# Fitting a minibinder to a flax dioxygenase

The site on this target, an Fe2OG dioxygenase domain-containing protein from Linum tenue, posed a problem of mixed chemistry. Aromatic and aliphatic side chains on a helix and a strand lay beside loops bearing acidic groups. A binder had to cover the greasy surfaces without leaving the polar groups short of partners.

Target sequence: MFINLMSGELGSSDEELIYGASAHSDYGMTTLLITDGVPGLQACVCREKSREPRVWEDVPHVNGCFIVNIGDMMERWTNCLFRSTLHRVMPTGQERYSMAFFLDPNPDCIVQCLDSCCSESWPPRFPAIRSWDYLAERFRLTYG

Starting minibinder, 64 residues: MTADRALELHGQIRAADEEQLRRLKADVKEELGGKDDPIMDEIFAVAMRRAREARLERRRRARQ

Predicted starting complex, target first:
């Protein structure tokens, strides 16, 4: 469905690292990703995305396998039992191709903690929200 | 990309057909000046798939 060409230069030694894709988590439920074997994809292995310093590991290419990233909606739906994957693409100077298939909730879907993912000892961490309204909140957080 | 611009796009993308989405995506690409925006990439990819599916469903019903 979606083919990415990810390339770029490392930032100059003076100011910024230029990434092929900046660190982010996907919005939806899951992303199925196929890569061409050119390295650069890294995932943050920290349990807490805000925790510093972040620890990045290379995501290996394995022939015949999808890379599966957990998105923000899955994190909310499961009450943080699955955490969304913070990931980035480091530029290598080589052209890099990938295909992504995004599995997102329908816009009108109300996302709230699944009953099996919450209890008295692990109460809901997020209020219920319409999927499309969460996207608006994500925009405010990302660009505001 | 600003929050105000992103929220404007939010309102437009929900109801846009394939042609409108292509135009919006091209506008955003130009506005970003070649910078990546993985969240916008996800949103446009999903919206385009939904718009294509809606078009195909309308064609199927029109044949019945």
């Amino acid at each position: 469905m979606f083919i990415n060409l990810m390339s770029g230069e490392l930032g100059s030694s003076d100011e910024e690292l230029i990434y092929g894709a900046s660190a982010h988590s996907d919005y939806g439920m899951t992303t199925l990703l196929i890569t061409d074997g050119v390295p650069g994809l890294q995932a943050c292995v920290c349990r807490e995305k805000s925790r510093e310093p972040r620890v990045w590991e290379d995501v290996p290419h394995v022939n015949g396998c999808f890379i599966v990233n957990i998105g923000d909606m899955m994190e909310r739906w499961t009450n943080c039992l699955f955490r969304s994957t913070l990931h980035r693409v480091m530029p290598t100077g080589q052209e890099r191709y990938s295909m992504a298939f995004f599995l997102d909730p329908n816009p009108d879907c109300i996302v709230q903690c699944l009953d099996s993912c919450c209890s008295e000892s692990w109460p809901p961490r997020f209020p219920a929200i319409r999927s499309w309204d969460y996207l608006a909140e994500r925009f405010r957080l990302t660009y505001g | 990309m600003t929050a105000d611009r992103a929220l404007e796009l939010h309102g437009q993308i929900r109801a846009a057909d394939e042609e409108q989405l292509r135009r919006l995506k091209a506008d955003v690409k130009e506005e970003l000046g070649g910078k990546d925006d993985p969240i916008m990439d996800e949103i446009f990819a999903v919206a385009m798939r939904r718009a294509r599916e809606a078009r195909l469903e309308r064609r199927r019903r029109a044949r019945q």

All structures here were computed, and every verdict on binding was a prediction from a modeled interface, not a measurement. Each candidate was made by swapping residues in the best design so far, the incumbent, and was compared with it.

## H10L and A45S

Carrying H10L and A45S, the binder formed a predicted interaction far weaker than that of the starting design. Binder His10 had packed against target Trp132, Leu135, Ala136 and Phe139 while hydrogen bonding to Trp132, which a leucine side chain could not do. Serine added polarity where binder Ala45 had met target Phe2 and Phe102. Either change could have been costly, and neither was kept.

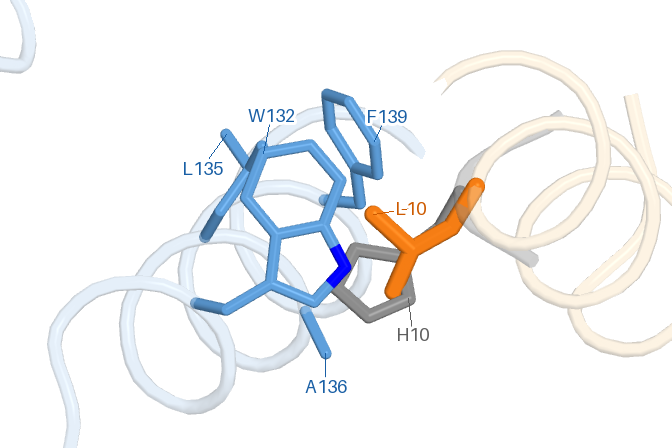
H10L laid onto the earlier pose, with the old side chain gray, the new one orange, and target Trp132, Leu135, Ala136 and Phe139 blue. Each close-up shows one of several predicted models, with close polar atoms joined by dashes; the text goes by what most predictions agree on, which may be fewer bonds.

## M1E and D37E

Consider M1E with D37E: predicted affinity fell far below the incumbent's. Binder Met1 and Asp37 had both rested against target Tyr143, with Asp37 also hydrogen bonding to it. One swap charged a hydrophobic contact and the other lengthened an acid, perhaps spoiling that bond. No reliable pose emerged to settle the matter.

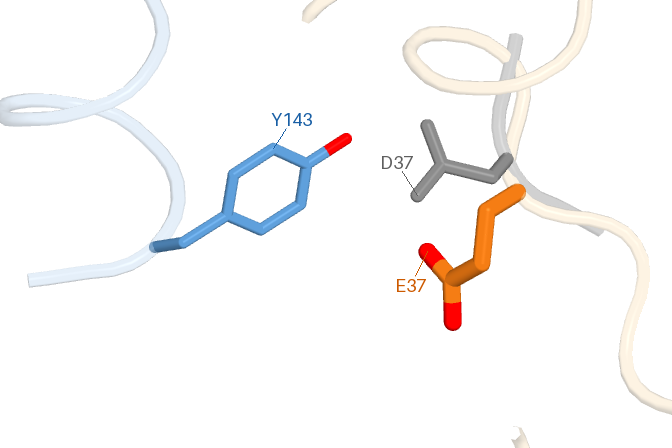
D37E laid onto the earlier pose beside target Tyr143.

## R14F and R50F

The R14F, R50F variant showed much poorer predicted binding. Binder Arg14 had formed a salt bridge with target Asp108, binder Arg50 had hydrogen bonded to the backbone of target Pro105, and both had touched target Pro107. Phenylalanine can stack on proline but could replace neither polar interaction, a plausible source of the loss.

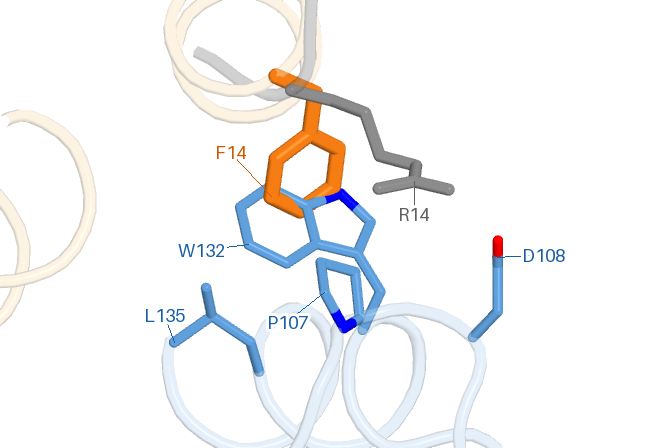
R14F on the earlier pose among target Pro107, Asp108, Trp132 and Leu135.

## A6S and K25M

In this binder, A6S and K25M sharply reduced predicted binding. Binder Ala6 had nestled against target Phe139 and Tyr143, whereas binder Lys25 had only grazed target Phe2. A hydroxyl beside aromatic rings seemed the likelier culprit, although the swaps were not tested apart.

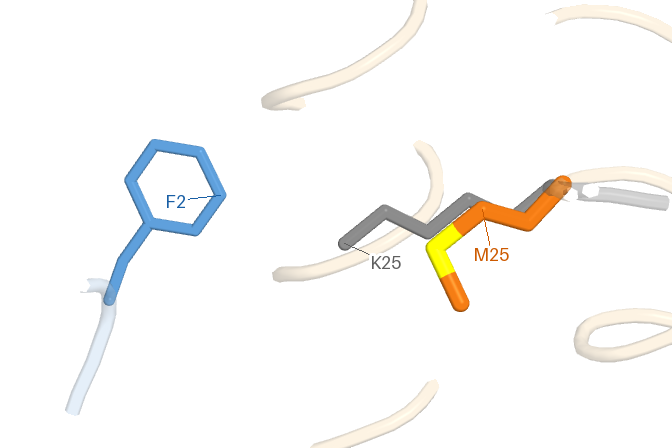
K25M overlaid on the earlier pose near target Phe2.

## A3V and V46N

For the A3V, V46N variant, predicted affinity declined steeply. Binder Ala3 had contacted target Tyr143, and binder Val46, in the third helix, had lain against target Phe102 and Asp104. Valine added branching at the first site and asparagine a polar amide at the second. The complex was too uncertain to show which mattered.

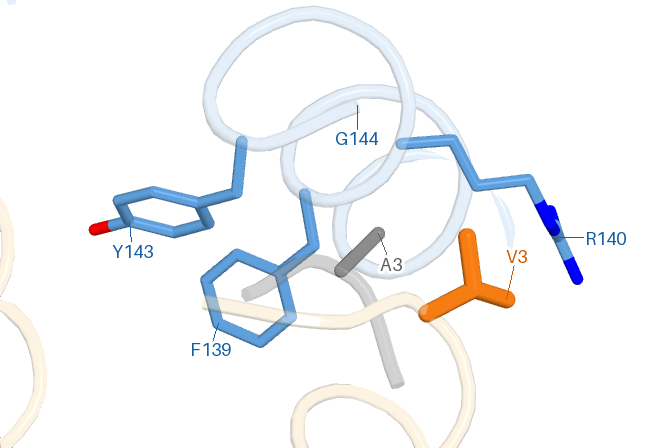
A3V on the earlier pose with target Phe139, Arg140, Tyr143 and Gly144.

## P38A and R50M

Carrying P38A and R50M, the binder was predicted to hold the target far more weakly than the incumbent did. Binder Pro38 had touched target His24 from the start of the third helix, where its rigid ring may have helped set the backbone. Methionine at binder position 50 could not reproduce arginine's hydrogen bond to target Pro105.

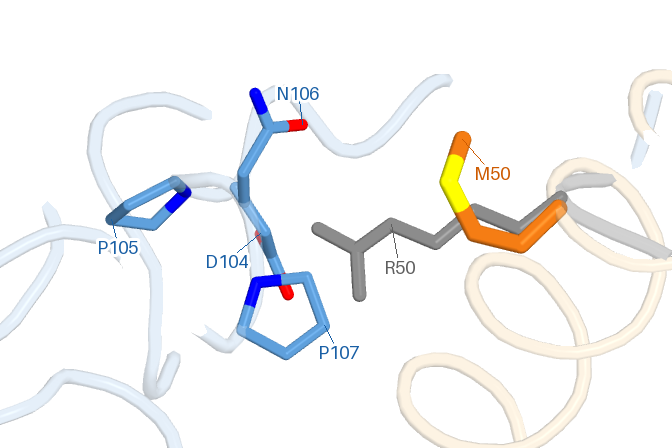
R50M on the earlier pose alongside target Asp104, Pro105, Asn106 and Pro107.

## P38Y and V46A

Consider P38Y with V46A: computed affinity was greatly lowered relative to the incumbent. Tyrosine put a bulky ring where the compact binder Pro38 had met target His24, while alanine trimmed the side chain that had reached target Phe102 and Asp104. Crowding and lost packing were both possible, but no dependable pose confirmed either.

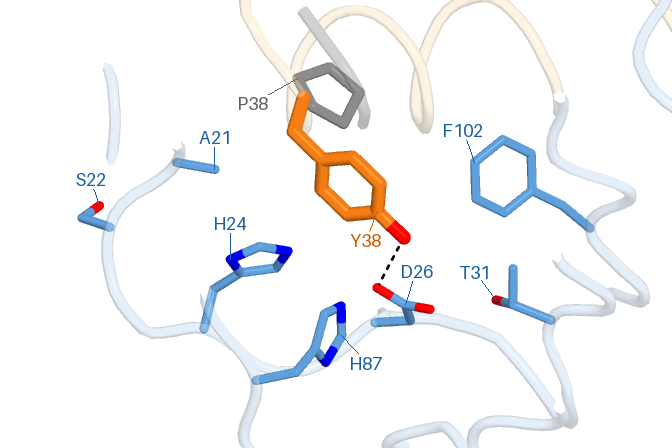
P38Y among target residues including Ala21, Ser22, His24 and Asp26.

## V46S and R49K

The V46S, R49K variant showed better predicted binding. Binder Ser46 gave up valine's contact with target Phe102, but stayed against target Asp104 and hydrogen bonded to it. Binder Lys49 found no steady partner, whereas arginine had packed against target Phe101 and bonded to the backbone of target Phe102. Elsewhere, the backbone of binder His10 gained a hydrogen bond to target Trp132, and binder Asp36 left target Ala21.

A small hydroxyl suits a neighboring carboxylate, so serine was the more plausible source of the gain, though it was not isolated. Both swaps passed into the new incumbent.

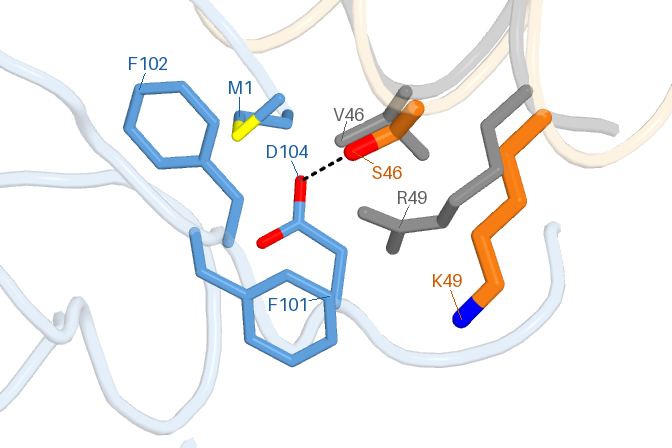
V46S and R49K with target Met1, Phe101, Phe102 and Asp104.

## R14Y and K49R

In this binder, R14Y and K49R boosted predicted binding. Binder Tyr14 kept arginine's packing against target Pro107 and Trp132. In place of the salt bridge, it leaned on target Asp108 and hydrogen bonded to both that residue and target Arg130. A ring tipped with a hydroxyl, able to donate and accept, seemed well matched to this mixed patch.

The restored binder Arg49 regained target Phe101 and the Phe102 backbone, and binder Asp36 returned to target Ala21. Either swap could have contributed. This candidate became the incumbent, carrying Tyr14, Ser46 and the original Arg49.

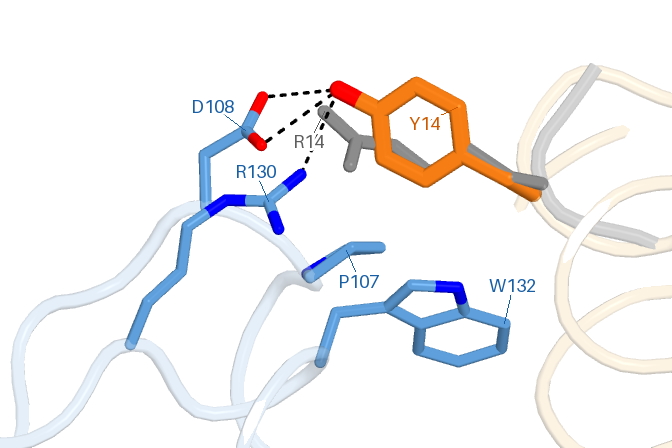
R14Y with target Pro107, Asp108, Arg130 and Trp132.

## D36W and E42K

For the D36W, E42K variant, predicted affinity dropped sharply. Binder Glu42 had sat near target Asp26 and Asp104, so a positive charge might have looked attractive. Yet it had also hydrogen bonded to the backbone of target Tyr27 and Gly28, and lysine could not take over as an acceptor. Tryptophan also added considerable bulk to the binder loop beside target Ala21, leaving the cause unresolved.

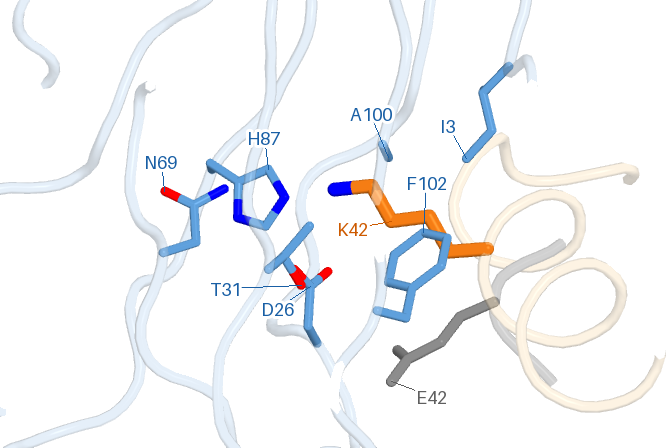
E42K on the earlier pose among target residues including Asp26, Thr31, His87 and Phe102.

## Y14R and E42Q

Carrying Y14R and E42Q, the binder formed a much weaker modeled interaction than the incumbent. Binder Arg14 still touched target Pro107 and Trp132 but lacked tyrosine's bonds to target Asp108 and Arg130. Binder Gln42 removed the clash of like charges and bonded to target Asp104, but lost the backbone bonds to target Tyr27 and Gly28.

Binder Ser46 also stopped packing against target Asp104. New packing elsewhere, including binder Ile43 on target Phe139, apparently did not compensate.

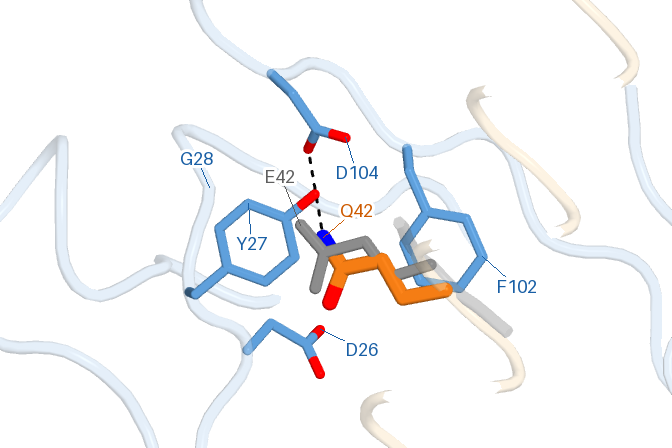
E42Q with target Asp26, Tyr27, Gly28, Phe102 and Asp104.

## A6V and R50K

Consider A6V with R50K: expected affinity was far lower than the incumbent's. Binder Val6 still met target Phe139 and Tyr143, and binder Lys50 still met target Pro107, but the binder shifted. Its Ala3 lost target Tyr143 and its Leu7 lost target Ala136 and Arg140, while new contacts included binder Leu32 on target Tyr143. The larger valine may have pried the first helix out of place.

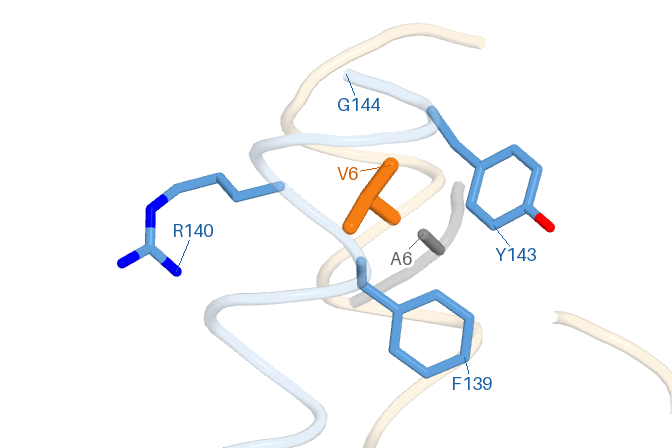
A6V with target Phe139, Arg140, Tyr143 and Gly144.

## A3D and R50E

The A3D, R50E variant showed far poorer computed binding. Binder Ala3 had lain against target Tyr143, and binder Arg50 against target Pro107. The swaps put one acid beside an aromatic ring and another near the target loop bearing Asp104 and Asp108. The cost of shedding water and charge repulsion were reasonable suspects, though no trustworthy pose was obtained.

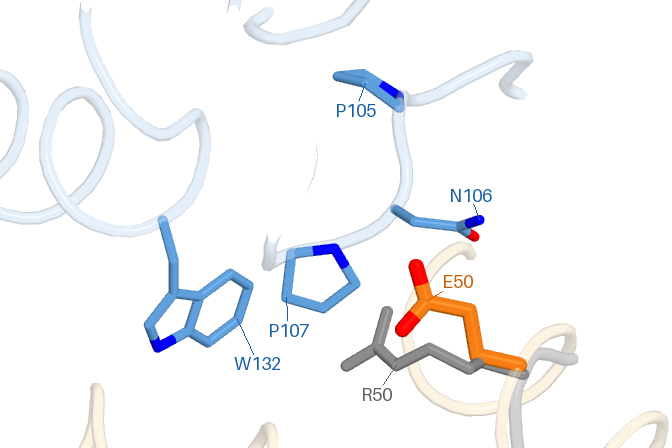
R50E on the earlier pose near target Pro105, Asn106, Pro107 and Trp132.

## T2W and R49V

In this binder, T2W and R49V greatly reduced predicted binding. Binder Thr2 had only brushed target Tyr143. Valine lacked the reach and donor groups with which binder Arg49 had engaged target Phe101 and Phe102. However, the Lys49 candidate had advanced without those contacts, so their loss was an incomplete explanation. Valine's poor fit to helices or tryptophan's bulk may also have mattered.

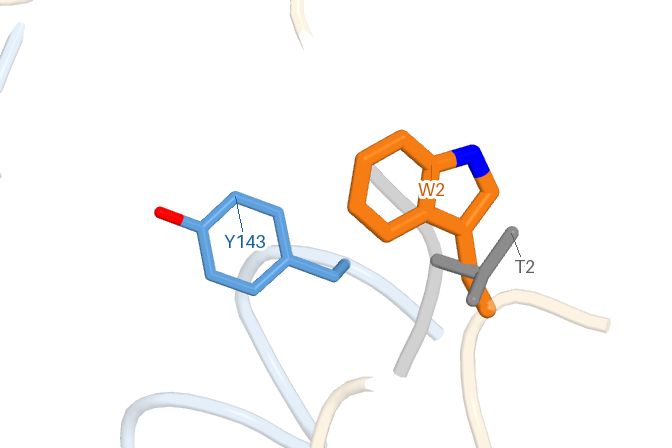
T2W overlaid on the earlier pose beside target Tyr143.

## A3L and H10F

For the A3L, H10F variant, modeled affinity declined severely. Phenylalanine preserved a ring at binder position 10 but removed the nitrogens available for hydrogen bonding to target Trp132. Like the earlier leucine, it suggested that hydrophobic packing was insufficient there. Enlarging binder Ala3 against target Tyr143 could also have done harm.

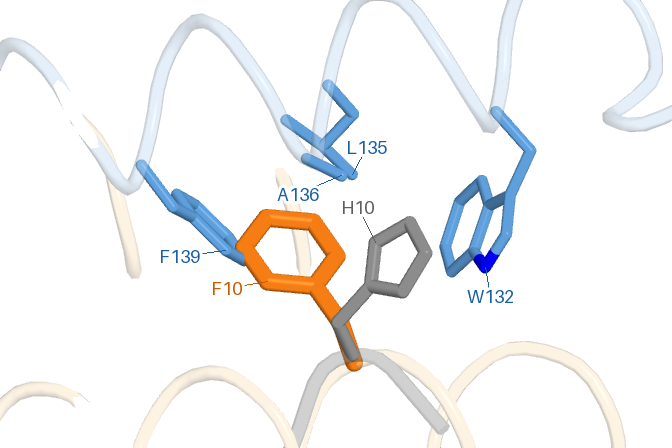
H10F on the earlier pose with target Trp132, Leu135, Ala136 and Phe139.

## A45R and R49S

Carrying A45R and R49S, the binder made a far weaker predicted interaction than the incumbent. Binder Arg45 merely retained alanine's contact with target Phe102, while binder Ser49 kept none of arginine's hold on that strand. The pose moved as well: binder Ala3 slid from target Tyr143 to Phe139 and Arg140, and the backbone of binder His10 lost its bond to target Trp132. Swaps in the third helix had thus altered contacts made by the first.

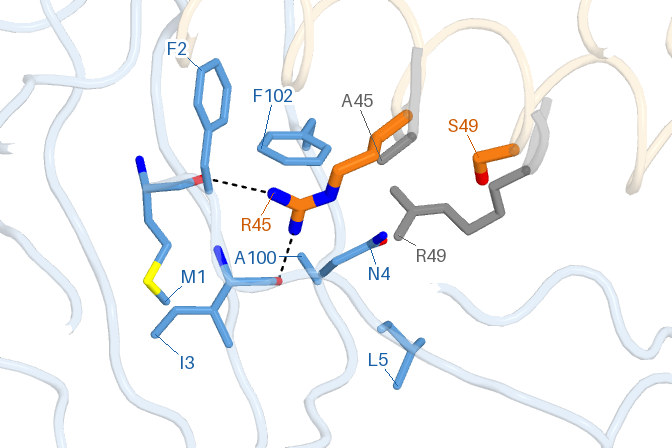
A45R and R49S, with the old binder laid onto the new pose, near target residues including Phe2, Ala100 and Phe102.

## H10L and Y14R

Consider H10L with Y14R: predicted affinity was lowered drastically relative to the incumbent. Binder His10 and Tyr14, a helical turn apart, had both packed against target Trp132, and between them had hydrogen bonded to it and to target Asp108 and Arg130. Disrupting this network probably hurt, but the candidate could not be placed reliably on the target.

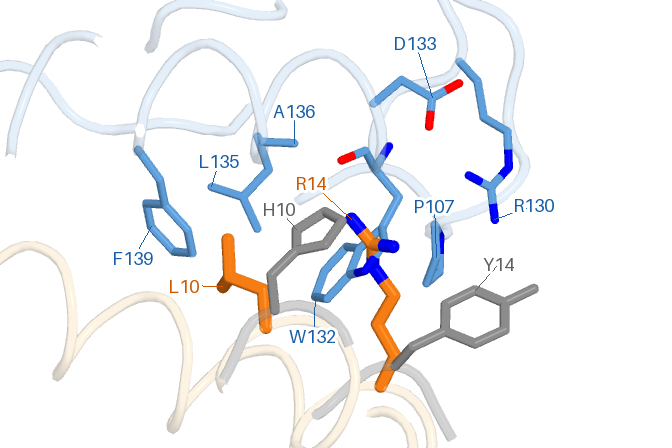
Y14R and H10L on the earlier pose with target residues including Pro107, Arg130, Trp132 and Phe139.

## Y14K and R50K

The Y14K, R50K variant showed much poorer modeled binding. Of tyrosine's partners, binder Lys14 retained only target Trp132. Binder Lys50 exchanged packing against target Pro107 for a salt bridge with target Asp104, and in the shifted pose binder Glu42 and Ser46 no longer packed against that aspartate. The new charge pair apparently counted for less than what was surrendered.

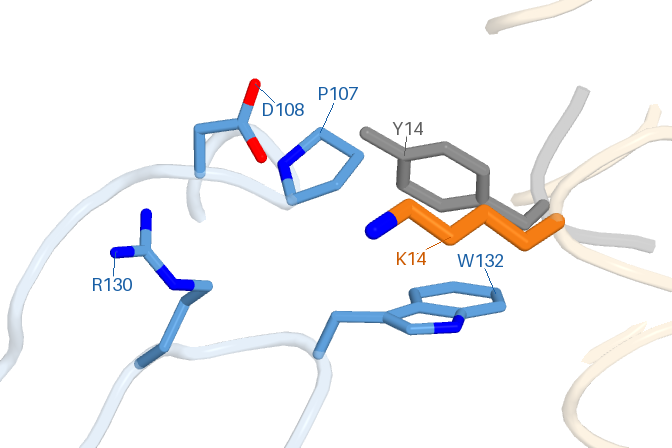
Y14K with target Pro107, Asp108, Arg130 and Trp132.

## A6E and E42F

In this binder, A6E and E42F cut predicted binding sharply. Glutamate brought size and charge to the spot where binder Ala6 had met target Phe139 and Tyr143. Phenylalanine removed binder Glu42's charge, but also its means of bonding to the backbone of target Tyr27 and Gly28. With no credible pose, both explanations remained inferences.

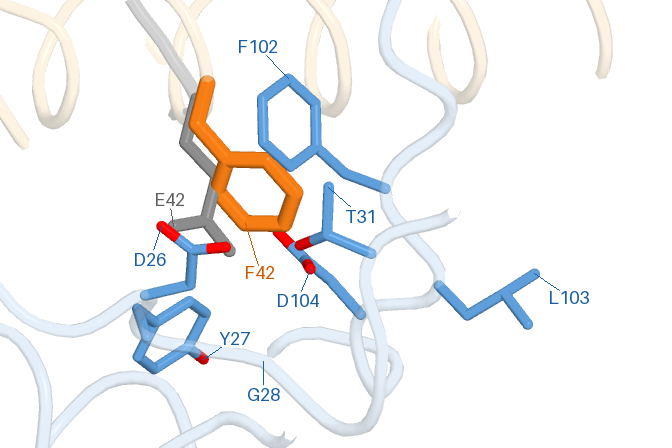
E42F on the earlier pose among target residues including Asp26, Tyr27, Gly28 and Phe102.

## The final design: R14Y and V46S

The best design overall was the incumbent established by R14Y and K49R. Because position 49 had returned to arginine, it differed from the start only by R14Y and V46S. Its predicted binding was far better than the starting design's, and its interface was modeled with confidence.

Final sequence: MTADRALELHGQIYAADEEQLRRLKADVKEELGGKDDPIMDEIFASAMRRAREARLERRRRARQ

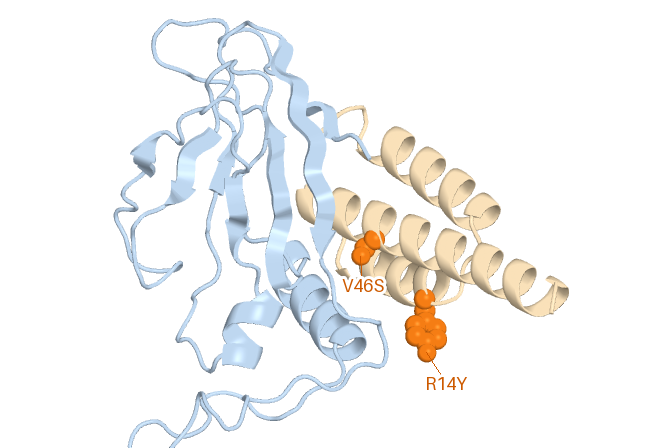
The final complex, with the target pale blue, the binder pale orange, and the R14Y and V46S side chains as orange spheres.

## What this target wanted from a binder

Because swaps came in pairs, preferences at single positions remained inferences. On the binder's first helix, the predictions favored side chains that combined packing with hydrogen bonding: His10 against target Trp132, and Tyr14 reaching target Asp108 and Arg130. They also favored keeping binder Ala3 and Ala6 small against the target's aromatic patch at Phe139 and Tyr143, which binder Asp37, Ile39 and Met40 helped cover.

On the binder's third helix, they favored Ser46 as a small donor to target Asp104, Glu42 as an acceptor for the target backbone despite nearby acids, and Arg49 along target Phe101 and Phe102. Binder Pro38, Ala45 and Arg50 were never replaced in a candidate that advanced.

The predictions argued against adding bulk or charge at the binder's contacting alanines, putting purely hydrophobic side chains at its positions 10 and 14, and replacing its Glu42 on the grounds of charge alone.